# Nanobody design review: a HicB family antitoxin

The starting design is a 122-residue nanobody (VHH) modelled against a type II toxin-antitoxin HicB family antitoxin from an Anaerolineae bacterium. All structures and binding effects described here come from computational prediction, and none was measured in a laboratory.

Target sequence: MNNNPQHDLAYYLTLPYTIEVIADEDGGWFVHIPLLEGCMSQGDTWEEVLEMINDAKEGWLWVALKYGHIIPEPSVIEMQALQVE

Starting design: EVQLQASGGGFVQPGGSLRLSCAASGSTFGRYAMGWFRQAPGKEREFVSAIFRRQPGQSYYADSVKGRFTISRDNSKNTVYLQMNSLRAEDTATYYCAPPPFGFYRGDEDYWGQGTQVTVSS

Structure prediction before any mutation:
Amino acid sequence: MNNNPQHDLAYYLTLPYTIEVIADEDGGWFVHIPLLEGCMSQGDTWEEVLEMINDAKEGWLWVALKYGHIIPEPSVIEMQALQVE
Amino acid sequence: EVQLQASGGGFVQPGGSLRLSCAASGSTFGRYAMGWFRQAPGKEREFVSAIFRRQPGQSYYADSVKGRFTISRDNSKNTVYLQMNSLRAEDTATYYCAPPPFGFYRGDEDYWGQGTQVTVSS
């Protein structure tokens, strides 16, 4: 029996995925979640970009669950490194 | 609102090159990051590359295409380009361009548009 995921979307939305934020020289923000390849967004204000990256994360995870893709999870080591830095 | 049209696909032998274009209409093209995605028959759409507004060095690539594909943009022509070199059979797919958010994939065909076909065959 393969390792059938017992986790739903709500579980993955609780995980502490790192969001990388890059200030655009012309104002505004670019954001991406490195562990979730292709999960990126942009916005002109912090509130806008935070909303859009959260929507992008939900969409990415929903598709991965629908198609049975392996969803990377933040590791204990990655979480400790982010916390120190 | 931005309307995007991908073009430049075709047939090419392995090792060959193609240049894809993504032309935008609308007055705000320079404010959008732009991304390329691809979908082979029977597979999911996958991320290929993205470029952010003005930063020539802020380009992102899937591992499978790093070193072979180069994304660029020409804001005077409202166009993003994908230069594809050293093409392989596995690069065969329909290629789409899209603005962010890139992770929102609910299967909306209006979001993705028609795309442009790239076929790499020996």

Residues are numbered sequentially along each chain, not by an antibody scheme.

The binder lies across the target's strands. Its CDR2 residues Ala50 and Phe52 and framework residues Phe47 and Tyr60 gather around target Met40. In CDR1, Arg31 and Ala33 make backbone hydrogen bonds to target Gln42, while Phe102 in CDR3 pairs backbone to backbone with Met40. Binder Arg31 and Arg53 form salt bridges with target Asp44 and Asp24, respectively.

Each design changes the template, meaning the best design so far.

## 1. R31V/A33S/F102S

Changing two CDR1 residues and one in CDR3 is predicted to be harmful. The variant has no reliable pose, so its contacts cannot be read. It gives up the charge that pairs with target Asp44 and the ring that rests on Met40, but the effects cannot be separated.

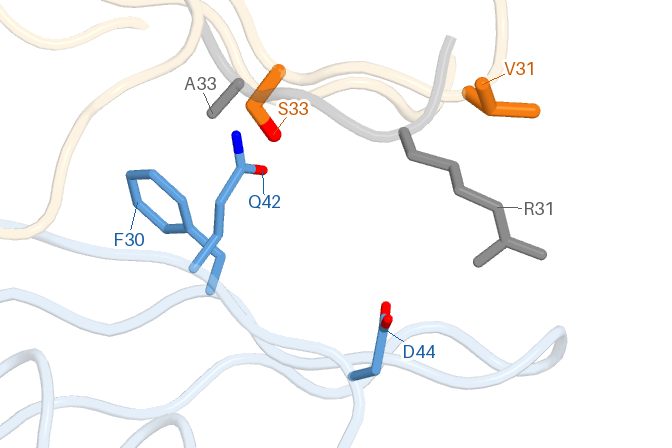
A33S and R31V near target Phe30, Gln42 and Asp44, with old side chains in gray, new ones in orange and target residues in blue. Throughout, dashed lines are the polar contacts of just the one model drawn; the text goes by what most predictions agree on, which may be fewer bonds.

## 2. A50R

With arginine at this CDR2 position, the design scores below the template. Ala50 sits against target Met40, and the variant cannot be placed with confidence. A long, charged side chain probably does not fit this close, nonpolar spot.

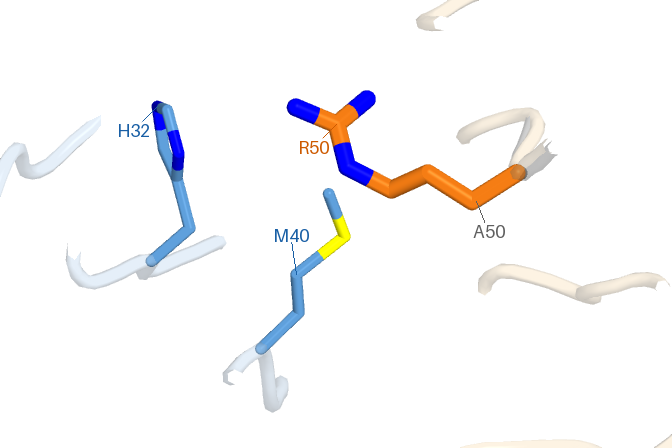
A50R laid onto the earlier pose, beside target His32 and Met40.

## 3. F52R

This CDR2 change is predicted to bind more tightly and becomes the template. Phe52 lies against target Ile22, Phe30 and Met40. Arginine gives up Met40 but keeps the other two, adding a salt bridge to Asp24 and a hydrogen bond to the Ala23 backbone. It seems suited to a boundary where its aliphatic stem covers nonpolar residues and its charged tip reaches an acid. Binder Tyr60 also gains contact with target Phe30.

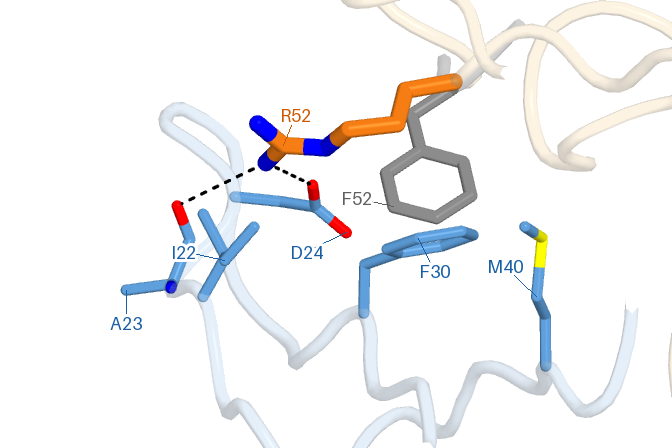
F52R with target Ile22, Ala23, Asp24, Phe30 and Met40.

## 4. Y32W/R52E/R53L

These changes in CDR1 and CDR2 score about level with the template, which is kept. Binder Glu52 retains only target Phe30, and Leu53 loses the salt bridges to Asp24 and Asp44. However, where Tyr32 only grazes target Gln42, Trp32 spreads over Asp24, Gly28, Gln42 and Gly43, and binder Arg54 takes up a salt bridge to Asp24. These gains may offset the losses.

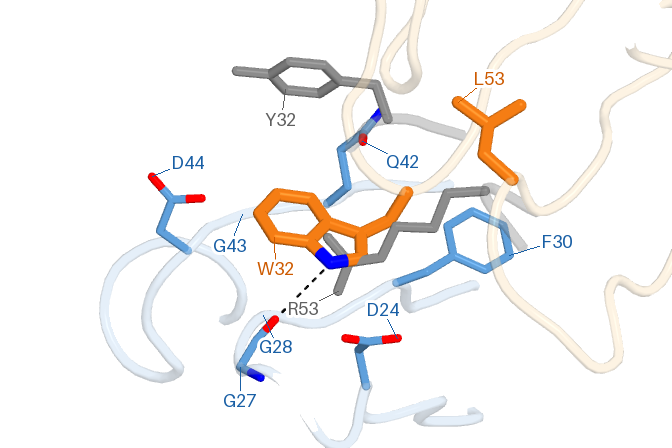
Y32W and R53L, with the old binder laid onto the new pose, near target Asp24, Gly28, Gln42, Gly43 and Asp44.

## 5. R54S

Serine here in CDR2 is predicted to be helpful and is carried forward. A salt bridge to target Glu25 gives way to a hydrogen bond to Asp24. That exchange is not obviously favorable, though a small residue may relieve crowding of positive charge beside binder Arg52 and Arg53.

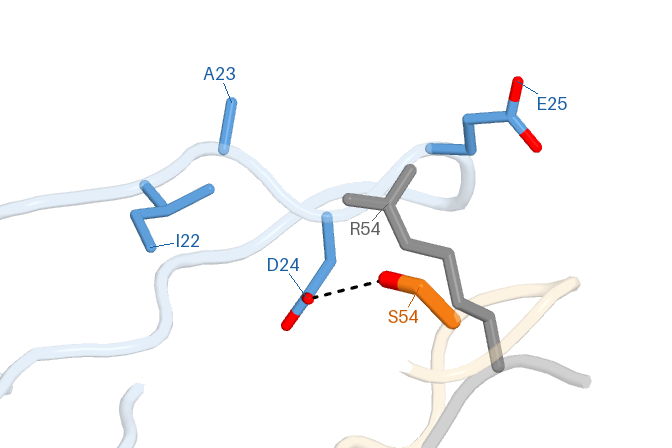
R54S with target Ile22, Ala23, Asp24 and Glu25.

## 6. A33S

Alone, this CDR1 change is predicted to be harmless but no improvement, so the template stays. Serine keeps alanine's contact with target Phe30 and its backbone bond to Gln42, and adds a side-chain hydrogen bond to Gln42. Meanwhile, binder Arg53 loses a bond to the target's Gly27 backbone.

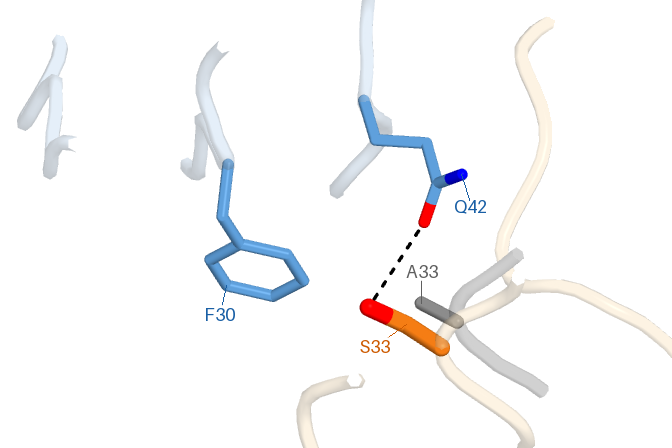
A33S beside target Phe30 and Gln42.

## 7. R52M/G57S/P100L

Weaker binding is predicted for this combination of CDR2 and CDR3 changes. Binder Met52 still covers target Ile22 and Phe30 but cannot make arginine's polar bonds to Ala23 and Asp24, a plausible source of the drop. Position 57 has no lasting contact before or after. Leu100 touches target Met40 in place of proline's Ser41 and Gln42.

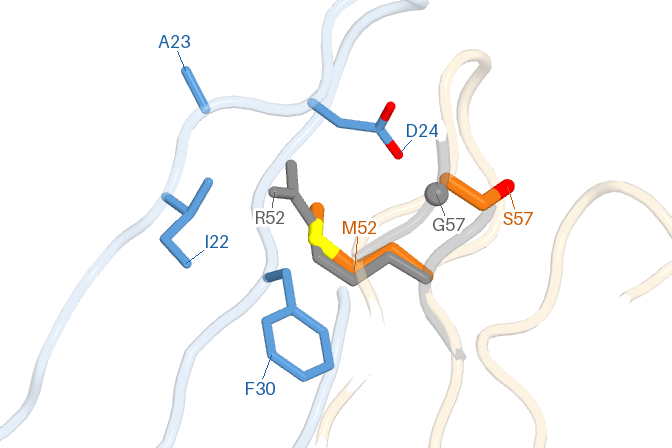
R52M and G57S, shown with target Ile22, Ala23, Asp24 and Phe30.

## 8. A33S/P56S/P100L

With a change in each CDR, this design scores above the template and replaces it. Binder Leu100 keeps proline's contacts with target Ser41 and Gln42 and extends onto the nonpolar Phe30 and Met40. Ser56 hydrogen-bonds to target Glu25 through both backbone and side chain, where proline makes no stable contact. Ser33 again bonds to Gln42, though binder Ser54 loses its bond to Asp24. Since A33S alone is neutral, the gain probably involves the other changes, but neither is isolated.

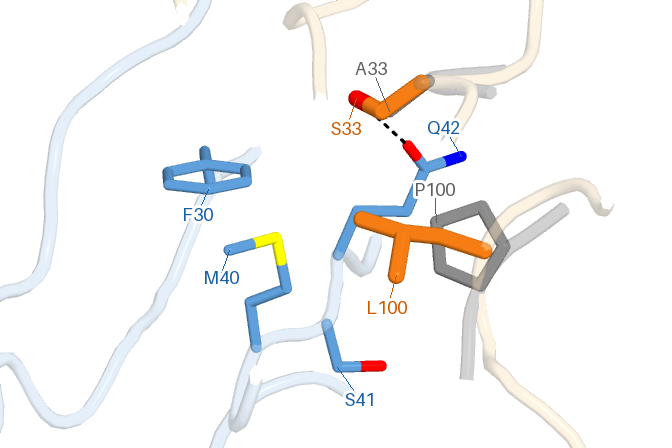
P100L and A33S with target Phe30, Met40, Ser41 and Gln42.

## 9. S33K/F104D/Y105P

This set is predicted to be very harmful, and no dependable pose emerges. In the template, CDR3 residues Phe104 and Tyr105 cover a target helix, the first at Ala56, Gly59 and Trp60, the second at Gly59 and Trp62. Both aromatic rings are removed, while lysine replaces the small serine beside target Gln42. Any of these could contribute.

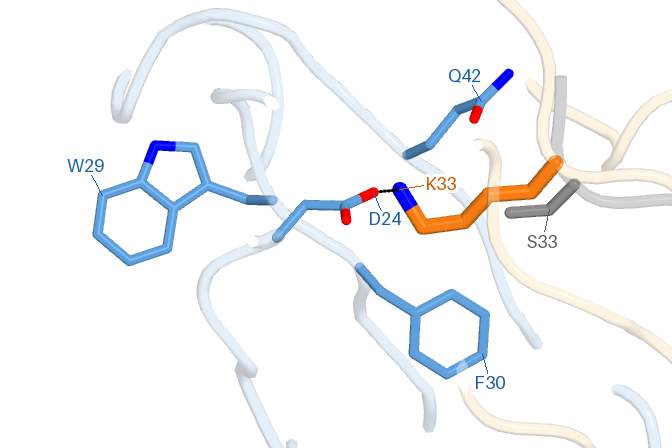
S33K near target Asp24, Trp29, Phe30 and Gln42.

## 10. L100F

Phenylalanine at this CDR3 position scores below leucine. It holds only target Met40, losing Phe30, Ser41 and Gln42, and binder Phe102 also slips off Met40. The rigid ring apparently fits this space less well than a branched aliphatic chain.

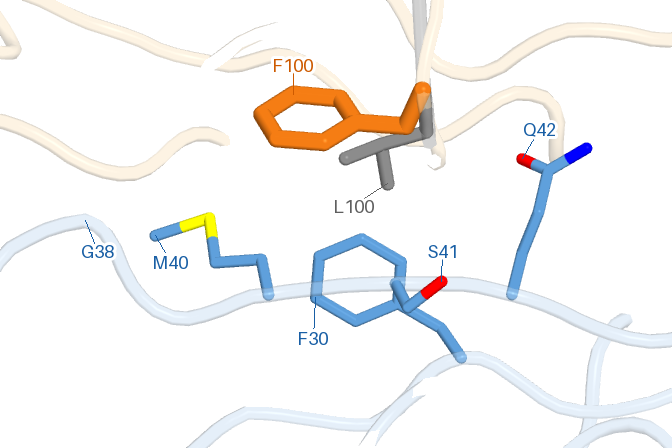
L100F with target Phe30, Met40, Ser41 and Gln42.

## 11. R53Y

The model predicts much weaker binding for this CDR2 change. Arg53 bridges target Asp24 and Asp44, rests on Gln42 and bonds to the Gly43 backbone, whereas tyrosine merely brushes Asp26. Binder Arg31 and Arg52 also lose hydrogen bonds. Positive charge seems to matter between these acids, although design 4 suggests that other changes can compensate.

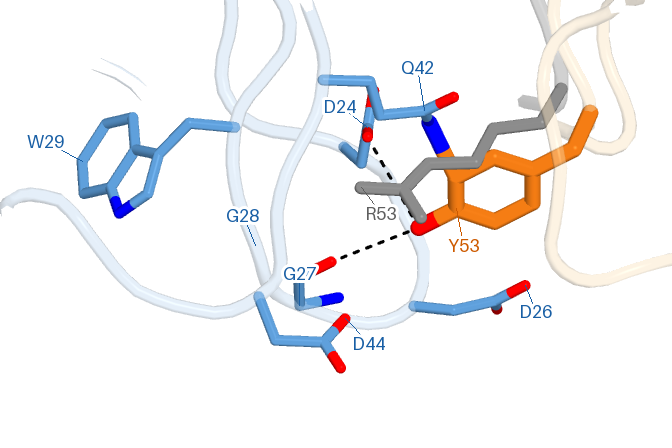
R53Y among target Asp24, Asp26, Gln42 and Asp44.

## 12. R52I

Isoleucine scores far below the template. It touches only target Phe30, giving up Ile22 and the polar bonds to Ala23 and Asp24, and binder Ser56 loses its side-chain bond to Glu25. A short, branched residue appears to offer neither the reach nor the charge that arginine uses here.

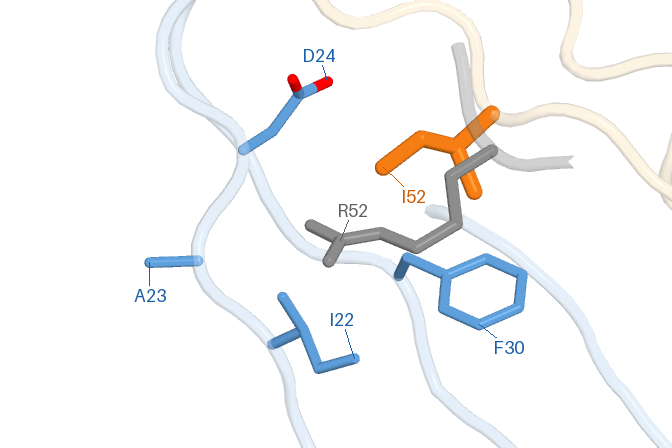
R52I with target Ile22, Ala23, Asp24 and Phe30.

## 13. Y105T

This single CDR3 change is predicted to be strongly harmful. Tyrosine lies against target Gly59 and Trp62, while threonine makes no consistent contact, and binder Phe104 loses Gly59 as well. The tyrosine ring may both cover the helix and steady its neighbor.

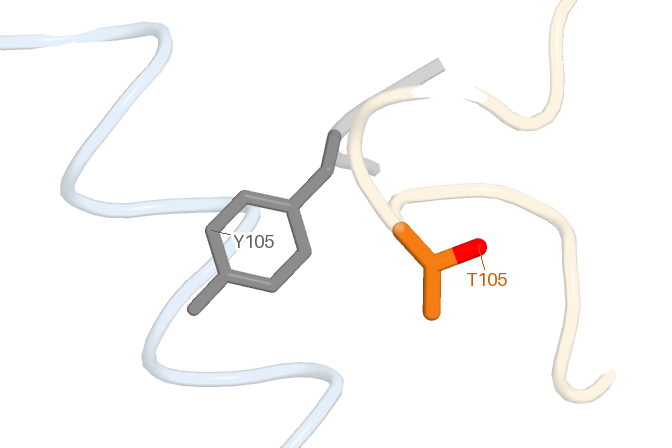
Y105T, with the old binder laid onto the new pose and no target residue close enough to be drawn.

## 14. S33Q

The design with glutamine is predicted to bind much more weakly. Gln33 touches target Phe30 and Gln42 but loses serine's hydrogen bonds to Gln42, including the backbone bond that alanine also makes. Binder Arg53 shifts from target Gln42 and Gly43 toward Gly27. The longer side chain probably pushes CDR1 off the strand.

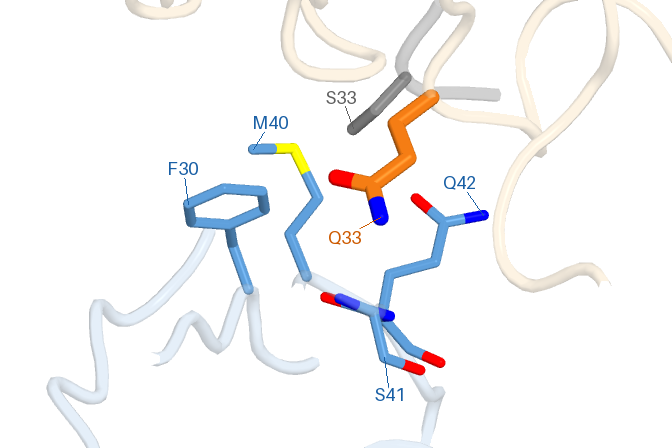
S33Q with target Phe30, Met40, Ser41 and Gln42.

## 15. Y105G

Glycine also scores below the template, though by less than threonine. Tyrosine's packing on target Gly59 and Trp62 shrinks to a faint touch on Trp62 and Val63. Both results point to the value of the ring, but the contacts do not clearly explain why glycine costs less.

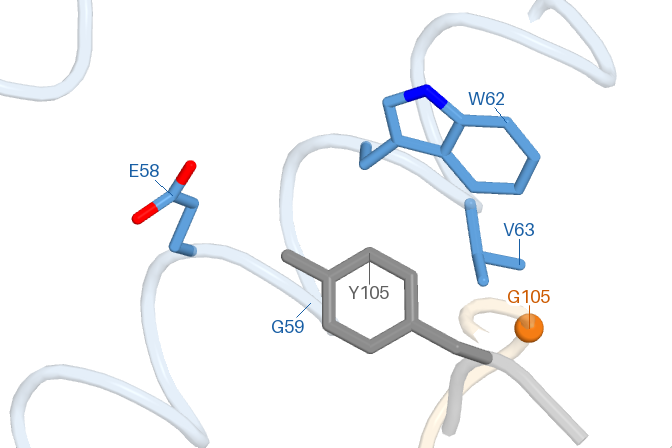
Y105G near target Glu58, Gly59, Trp62 and Val63.

## 16. R52K/F102I/Y105Q

Together these changes score far below the template, and the pose is too uncertain to interpret. Lysine keeps the charge at binder position 52 but lacks arginine's broad hydrogen-bonding tip. The CDR3 changes remove rings from target Met40 and Trp62. Losing Tyr105 is costly in other designs, so the result says little about lysine itself.

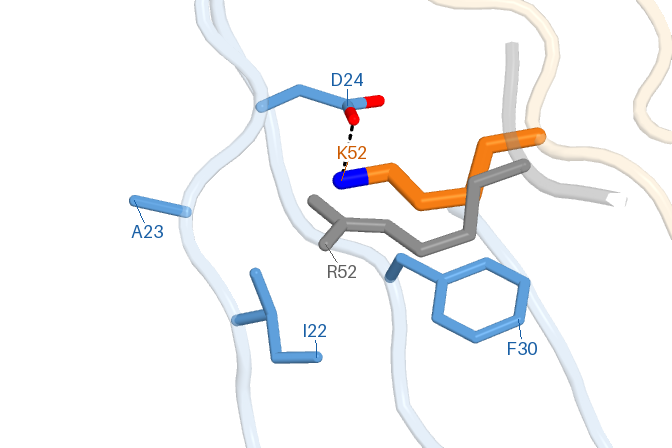
R52K with target Ile22, Ala23, Asp24 and Phe30.

## The resulting design

Design 8 is the best overall, carrying A33S/F52R/R54S/P56S/P100L. It scores far above the start, with moderate confidence in the predicted interface.

Final sequence: EVQLQASGGGFVQPGGSLRLSCAASGSTFGRYSMGWFRQAPGKEREFVSAIRRSQSGQSYYADSVKGRFTISRDNSKNTVYLQMNSLRAEDTATYYCAPLPFGFYRGDEDYWGQGTQVTVSS

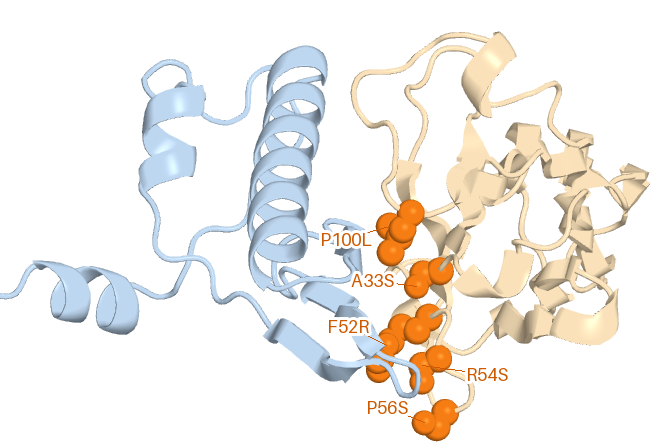
The final complex, with the target in pale blue, the binder in pale orange and side chains that differ from the start as orange spheres.

## What this target wants

Over target Phe30 and Met40, the predictions favor close nonpolar packing. Binder Ala50 and Leu100 supply it alongside Phe47, Tyr60 and Phe102. Beside target Gln42, position 33 does best with a small residue, alanine or serine, that preserves the backbone hydrogen bond.

Toward target Asp24 and Asp44, the predictions favor arginine at binder positions 52 and 53. More positive charge is not always better: serine outscores arginine at 54, and Ser56 reaches target Glu25 without a charge. On the target helix around Gly59, Trp60 and Trp62, they favor keeping the aromatic pair Phe104 and Tyr105, with direct evidence only for Tyr105.

The changes to avoid, by these predictions, are long side chains at 33 or 50, phenylalanine at 100, small residues at 105, and uncompensated loss of either Arg52 or Arg53.